# Side-chain changes in a nanobody designed against a Dictyostelium GST domain protein

The target was the glutathione S-transferase domain-containing protein DDB_G0274223 from Dictyostelium discoideum.

Target sequence: MIEINNKVDYIFYTNNTPNTYKIKLILLELEKKHSITFESRYINITKKENYSDEFVKINPNKKVPAIVDQTGEKPFVVFESVSILIYLAQKYNTFLPDFKTNPHENSDVITWAVWQAANLGPAFGQYFHFSYFSPTVQEYSLHRFNNEAQRVLRLLDDRLSVSQYIGGNEFSIADIASAGWLLYLNFAPIYKATKERFPHIFKWLDLINQRDAVKEINQSISEGFKTFNPSALRALFTDDPELINAKAPIGIENVVLKYD

Starting nanobody, numbered sequentially along the chain: QVQLVESGGGLVQAGGSLRLSCAASESISSFYTMGWFRQAPGPEREFVATIYVKSGSAYYRNSVKGRFTISRDNAKNTVYLQMNNMKPEDTAVYYCAARRRPTEKTPIVIIYWGQGTQVTVSS

A model of the two together, with the target as the first chain:
């Protein structure tokens, strides 16, 4: 039985990474709009806290984010970032059009939220891993995931050339899902994603950066950049100190990536 | 028909105190939480304080922690906001809000609002 703290509406398990920022963002938005309360609990994956017996009872997939909803008669656990977004949006009738009255708008928002988790997240995550965390260069993997990241960025920029928000005319969980990953572009041209190459994505960033909840996430991202160090993650895969302490994957300087 | 009626607003000098009251038309024990929001000209309505009616646990916006205190009186069906050491940035219309506990049959959260009371803090 999960032991639940009844002092707040939600327990939020996080490690301050892109997927967890989706959930922090919607919780901050709902705090403002619906006075919900939440308590964040940090799960340190470099210390394998996600494998603890206690956490596995929360999420058998052993990942963050996850939430415990304490507002009902019994505690209820939700995991998977987009599932959490849908759950909260439906519960508060906010950031997702109601299916009964607006079924096509509902479908469009869900489509783009799921698209983020199935396409943008995996492409960016794998590209980032092989660009920074891998101990040695994996040239085929770099090319493969670079190509996929560029495809995803082009698709999203084309979408935003004809839609103000990712899911449609209003801010929604489609925007929240992608913001967890795309807000990092405020701080660096990751994936060579520049305003010149993707002007509609950057127009969208300018728009959502005006939200108070997004400003708070941007502060968290900015602080995280000050302490970024791939060594801890590399140490999960090798004992060799030269590989652990390298500033980039060994051999990366010999790879030339195409950024169309 | 849930009705929430705020009172106690007015003009106060910076550093002063006010106490807001929110009277409910039914027993406040029927609510999950009650609380206060505020809205200054231009900005969106913002959370100020929430109290869990059953436990009495209270939660506050960071900018008011230590200065504001929320409380309830079940016998009077009333929730209070004691505002001390007030600052010009506390100037706003203050709204009482209440939520019922969601259930499997009523899972969508509905919030009930009062009509608001003006609070003005002169510098």
């Amino acid at each position: 039985m999960i032991e639940i703290n009844n002092k707040v509406d939600y327990i939020f398990y996080t490690n301050n990474t892109p997927n967890t920022y989706k959930i922090k963002l919607i919780l901050l938005e709902l705090e403002k709009k619906h006075s919900i309360t939440f308590e964040s609990r940090y799960i340190n994956i470099t210390k394998k806290e996600n494998y603890s017996d206690e956490f596995v009872k929360i999420n058998p997939n052993k990942k963050v984010p996850a939430i415990v909803d304490q507002t009902g008669e019994k505690p209820f656990v939700v995991f998977e970032s987009v599932s959490i977004l849908i759950y909260l949006a439906q519960k508060y009738n906010t950031f997702l059009p109601d299916f009964k009255t607006n079924p096509h708008e509902n479908s469009d928002v869900i489509t783009w939220a799921v698209w983020q988790a199935a396409n943008l997240g995996p492409a960016f995550g794998q590209y980032f891993h092989f660009s920074y965390f891998s101990p040695t260069v994996q040239e085929y993997s770099l090319h493969r995931f670079n190509n996929e990241a560029q495809r995803v960025l082009r698709l999203l920029d084309d979408r935003l050339s004809v839609s103000q928000y990712i899911g449609g005319n209003e801010f929604s969980i489609a925007d929240i899902a992608s913001a967890g990953w795309l807000l990092y572009l405020n701080f660096a041209p990751i994936y060579k994603a520049t305003k010149e190459r993707f002007p509609h994505i950057f127009k969208w960033l300018d728009l959502i950066n005006q939200r108070d909840a997004v400003k708070e996430i941007n502060q968290s991202i900015s602080e995280g950049f000050k302490t970024f160090n791939p060594s801890a993650l590399r140490a999960l895969f090798t004992d060799d100190p030269e590989l652990i302490n390298a500033k980039a994957p060994i051999g990366i300087e010999n790879v030339v990536l195409k950024y169309d | 028909q849930v009705q929430l009626v705020e009172s106690g607003g007015g003009l106060v000098q910076a550093g002063g105190s006010l106490r807001l009251s929110c009277a409910a038309s039914e027993s406040i024990s029927s609510f999950y939480t009650m609380g206060w929001f505020r809205q200054a000209p231009g900005p969106e309505r913002e959370f100020v304080a929430t109290i869990y009616v059953k436990s009495g646990s209270a939660y506050y916006r960071n900018s008011v922690k230590g200065r504001f205190t929320i409380s309830r009186d079940n016998a009077k069906n009333t929730v209070y906001l004691q505002m001390n050491n007030m600052k010009p940035e506390d100037t706003a219309v203050y709204y009482c809000a209440a939520r019922r506990r969601p259930t499997e049959k009523t899972p969508i959260v509905i919030i009930y609002w009062g009509q608001g009371t003006q609070v003005t803090v002169s510098s």

Nothing here was measured; every structure and every effect on binding is a prediction.

## The CDR3 and CDR1 loops

The R99M mutant, changed in CDR3, was a far poorer predicted binder than the starting design. The binder's R99 had formed a salt bridge with target D9 and a hydrogen bond to the backbone of target H34. With methionine in its place, the nanobody could not be positioned reliably on the target. Methionine is long and flexible but has neither a charge nor a side-chain hydrogen-bond donor, so the loss of these polar interactions was the likely cause.

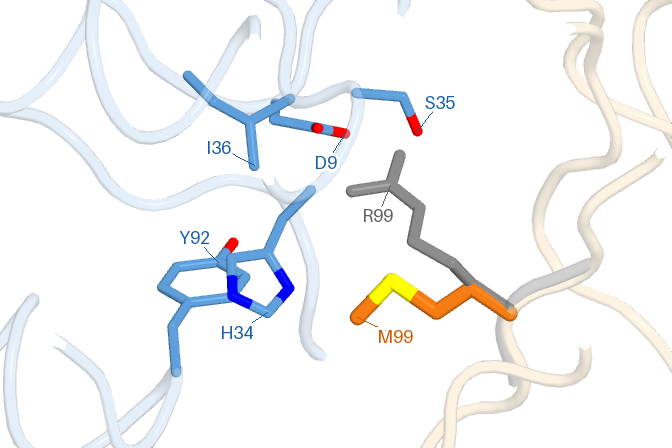
R99M overlaid on the earlier pose near target D9, H34 and S35, with the old side chain in gray, the new one in orange and target residues in blue. Only one of the repeated predictions is pictured each time, with dashes for its possible hydrogen bonds; some don't hold up in repeat predictions, and the text doesn't count them.

P102K, also in CDR3, was predicted to weaken binding relative to the starting design. The proline had rested against T71 in a target loop, whereas the lysine mutant had no well-defined binding mode. Proline restricts the backbone, and replacing it may have loosened the conformation of CDR3.

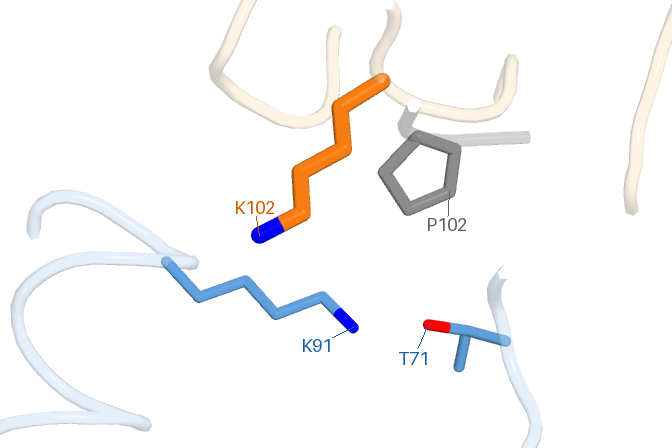
P102K overlaid on the earlier pose, with target T71 and K91.

In CDR1, Y32Q was favored by the calculation over the starting design and became the running best. The tyrosine had hydrogen-bonded to target D9 and leaned on T71; the glutamine instead hydrogen-bonded to the T71 backbone. Elsewhere, the binder's framework residue F37 gained contact with target K33, while binder R99 lost its bond to the H34 backbone and binder R101 no longer lay against T71. A smaller, flexible amide may have suited the exposed backbone of this loop better than a rigid ring, although the mix of gains and losses left the cause uncertain.

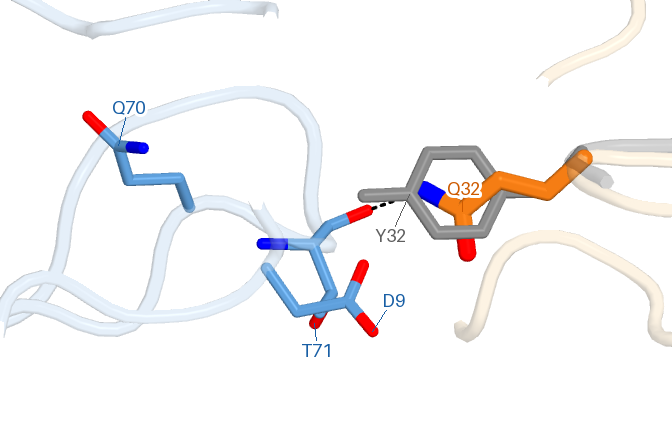
Y32Q beside target D9, Q70 and T71.

The predicted effect of V109Y, a CDR3 change added to the Y32Q design, was strongly negative. V109 had fitted against the target's helical residues K91 and Y92, and its main chain had hydrogen-bonded to that of K91. No dependable pose was found for the mutant. A backbone pairing holds two chains close together, which probably left too little room for a tyrosine ring.

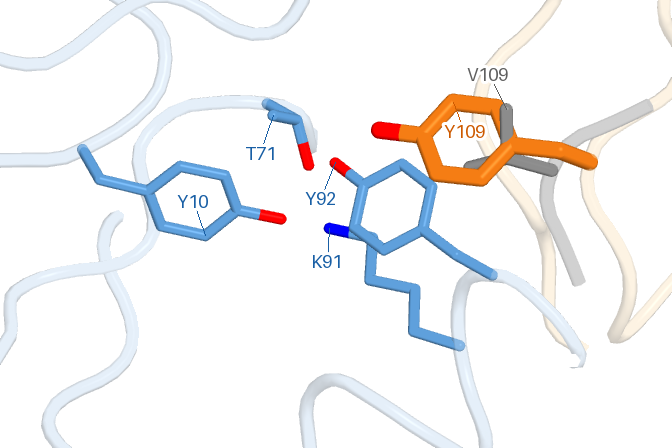
V109Y overlaid on the earlier pose among target Y10, T71, K91 and Y92.

## Around target D9, H34 and T37

A double mutant combining Y59W in CDR2 with R99L in CDR3 was heavily disfavored by the calculation against the running best. The binder's Y59 had lain across target K7, V8 and T37 and hydrogen-bonded to the K7 backbone, while R99 had kept its salt bridge with D9. The mutant's placement on the target was uncertain. Leucine, like methionine, cannot pair with an aspartate, so the change at 99 may have been enough to account for the result. The effect of the tryptophan could not be separated from it.

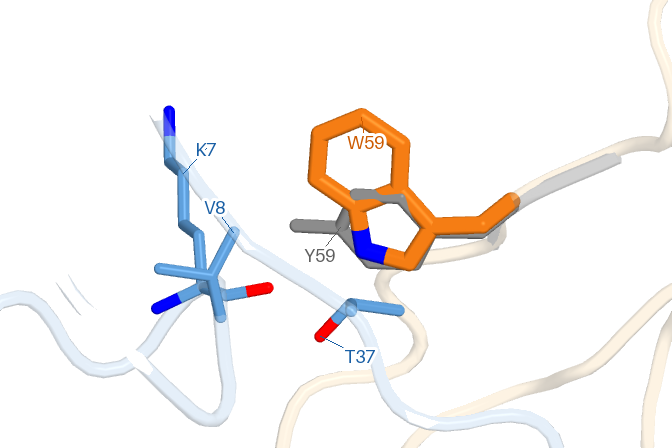
Y59W overlaid on the earlier pose, with target K7, V8 and T37.

I111E, in CDR3, was predicted to strengthen binding greatly, and the design carrying both Y32Q and I111E became the running best. The isoleucine had simply sat against H34, a helical residue of the target. Glutamate preserved that contact and added a hydrogen bond to the histidine, and the binder's R99 regained its bond to the H34 backbone. A carboxylate is a good partner for an imidazole NH, so the gain probably came from satisfying a polar group that isoleucine could only cover.

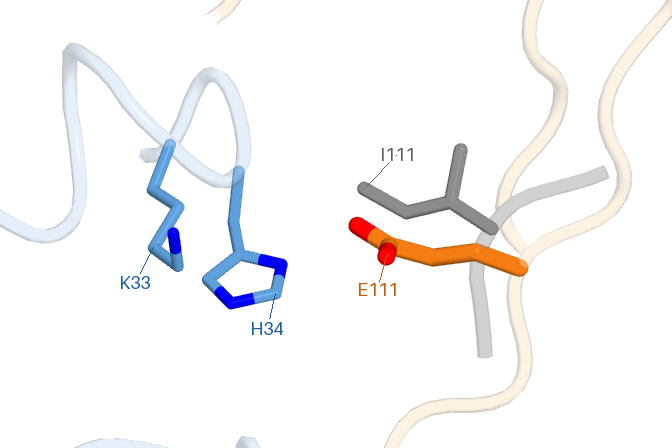
I111E next to target K33 and H34.

Relative to this new running best, the CDR2 change Y52S was predicted to be severely damaging. Y52 had both hydrogen-bonded to and pressed against target D9 and T37, the latter in a strand. The serine mutant did not settle into a reliable pose. Although serine retains a hydroxyl, it presumably could neither reach these partners nor replace the surface of the ring.

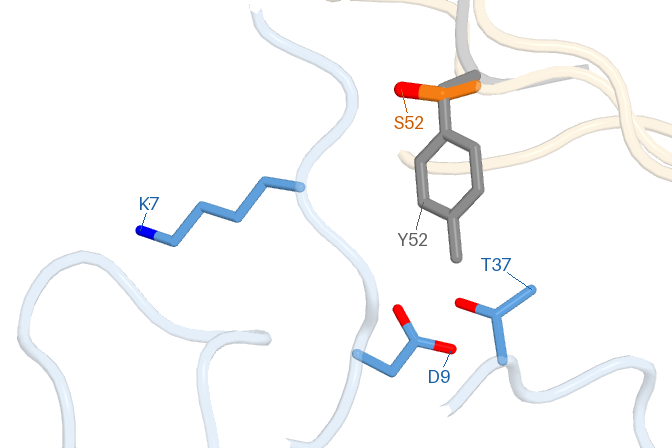
Y52S overlaid on the earlier pose near target K7, D9 and T37.

Y59E, in the same loop, gave a much poorer predicted binder than the running best. In that design the tyrosine's steady contact was with target T37. Glutamate still touched T37, but the binder's Y52 no longer packed against this threonine. The ring at 59 may therefore have helped to seat Y52, and a flexible, charged side chain was probably a poor substitute beside the target's V8 and T37.

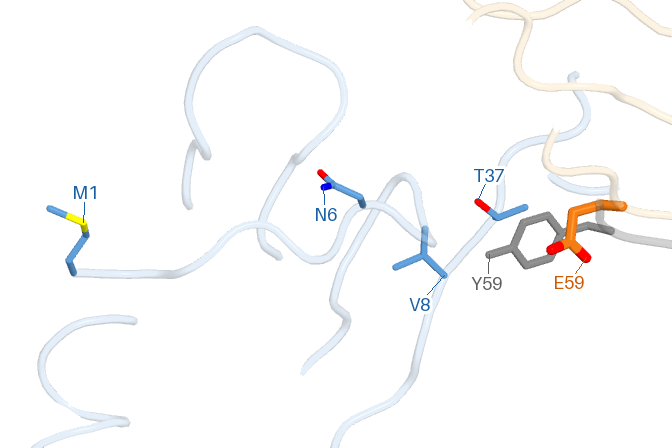
Y59E with target M1, N6, V8 and T37.

## The target's T71 loop

The calculation strongly disfavored P102Q, in CDR3, compared with the running best. Proline had contacted target T71. Glutamine kept that contact, reached K91 and formed a main-chain hydrogen bond with T71, while the binder's R101 exchanged its bond to the T71 backbone for one to the Q70 backbone. These contacts did not explain so large a predicted loss. Taken with P102K, the result suggested that proline mattered for the shape it imposed on CDR3, and that additional contacts did not compensate for its removal.

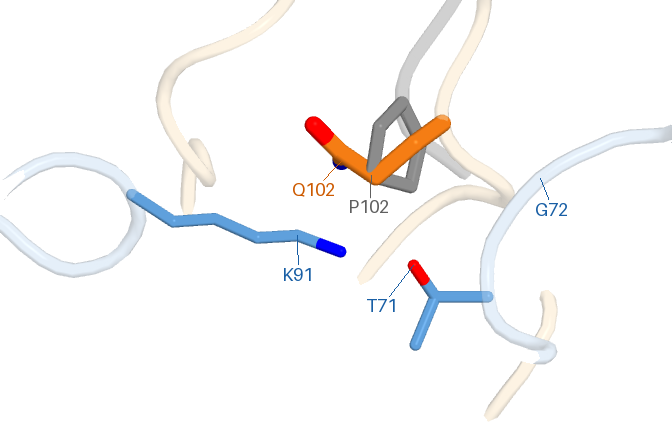
P102Q beside target T71, G72 and K91.

## CDR2 and the target's N-terminal segment

S57T was predicted to be tolerated, with essentially no effect, and the running best was retained. Neither serine nor threonine at this CDR2 position made a persistent contact with the target. An extra methyl group at the edge of the interface apparently had little to gain or disturb.

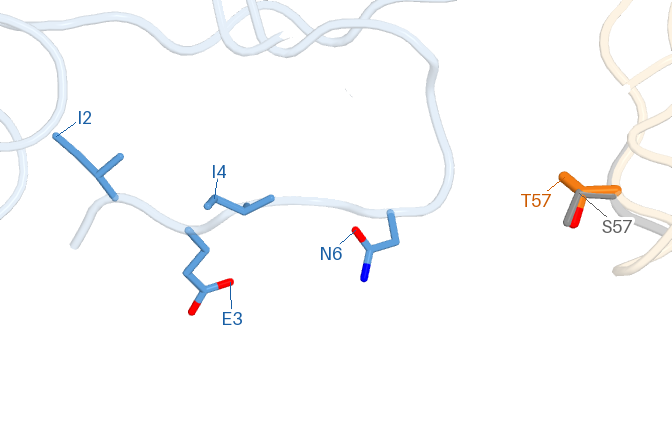
S57T with target I2, E3, I4 and N6.

Together, S57D and Y59L had a negative predicted effect relative to the running best. Aspartate, like serine, stayed out of regular contact with the target, and leucine took over the tyrosine's contact with T37. The binder's T50 gained a hydrogen bond to target S35, but Y52 lost its hydrogen bonds to D9 and T37 along with its packing on T37. As with Y59E, removing the ring at 59 coincided with a disturbance of Y52, though a contribution from the aspartate could not be excluded.

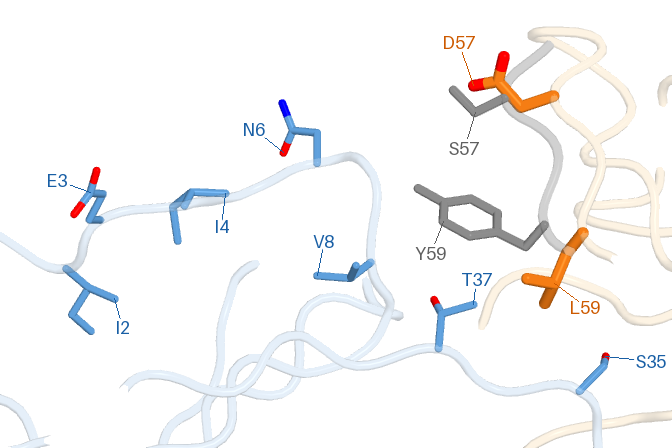
Y59L and S57D near target I4, N6, V8, S35 and T37.

The pair S57L and Y59F was predicted to be advantageous and was added to Y32Q and I111E to give a new running best. Where serine had made no steady contact, leucine just grazed target K7. Phenylalanine kept the tyrosine's contact with T37 and also lay against V8. A nonpolar ring plausibly suited the valine and the threonine methyl group, and the hydroxyl appeared dispensable in this combination. Neither change was tested alone, so the predicted gain could be assigned only to the pair.

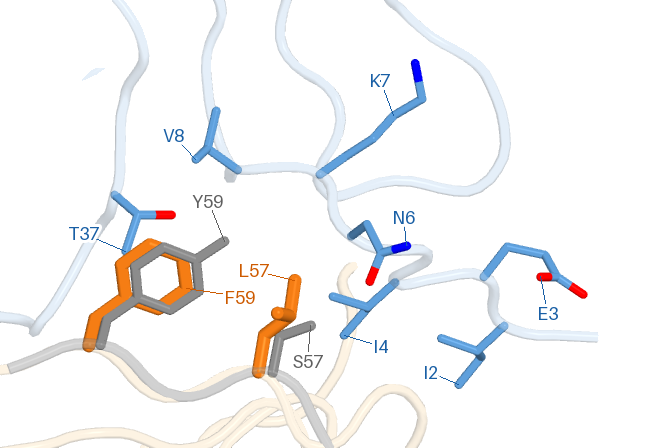
Y59F and S57L near target N6, K7, V8 and T37.

## CDR3 against target K91 and G72

I108L, in CDR3, made a poorer predicted binder than the running best. Isoleucine had only brushed target Q90 and K91, whereas leucine packed against K91. The fuller contact offered no explanation for the result. One possibility was that β-branched isoleucine better supported the local backbone next to binder V109.

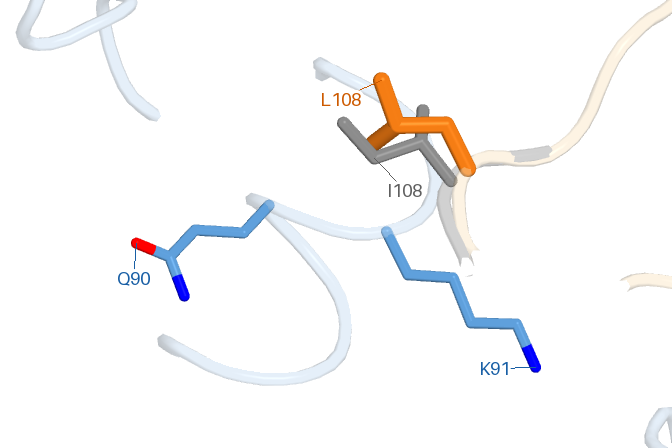
I108L beside target Q90 and K91.

The CDR3 charge reversal R101E was predicted to weaken binding compared with the running best. Arginine had hydrogen-bonded to the backbone of target T71 and G72 and lain against G72; glutamate merely touched T71. The binder's P102 also lost its contact with T71, although Q32 gained a hydrogen bond to D9. A carboxylate cannot donate hydrogen bonds to backbone carbonyls, and it may also have been repelled by the nearby target E73.

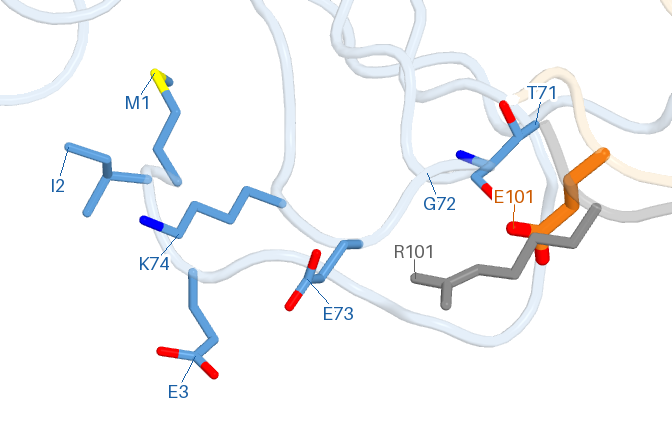
R101E with target T71, G72, E73 and K74.

## The interface as a whole

The best design overall carried Y32Q, S57L, Y59F and I111E. It was a far better predicted binder than the starting nanobody, and its interface was modelled with confidence.

Final sequence: QVQLVESGGGLVQAGGSLRLSCAASESISSFQTMGWFRQAPGPEREFVATIYVKSGLAFYRNSVKGRFTISRDNAKNTVYLQMNNMKPEDTAVYYCAARRRPTEKTPIVIEYWGQGTQVTVSS

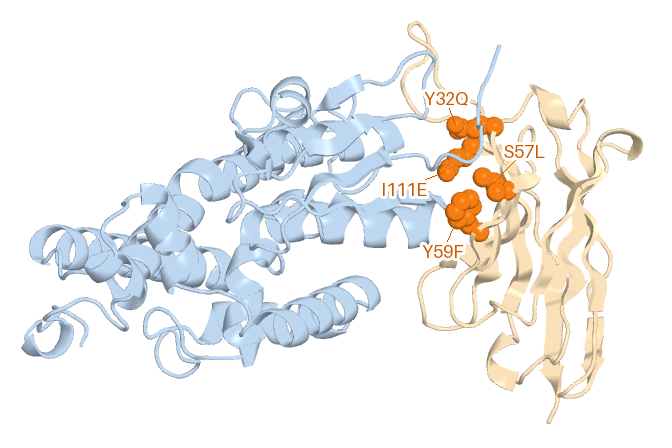
The whole final complex, with the target in pale blue, the binder in pale orange and the side chains that differ from the start as orange spheres.

The binder's framework also contributed, with F37 and F47 together covering target residues E31 to S35 and F47 pairing its backbone with that of K32. Binder E46 touched K32 but lay close to the like charge of target D212. None of these positions was varied.

The predictions favored a binder that met the target's polar groups with matching partners: arginine at 99 for D9 and the H34 backbone, glutamate at 111 for H34, and tyrosine at 52 for D9 and T37. At the T71 loop they favored arginine at 101, proline at 102 and glutamine over tyrosine at 32. Beside K91 and Y92 they preferred the β-branched I108 and V109, and over V8 and T37 an aromatic ring at 59, best as phenylalanine accompanied by leucine at 57. They argued against nonpolar residues at 99, a short side chain at 52, a bulky one at 109, acids at 59 or 101, and giving up the proline at 102, even in exchange for new contacts.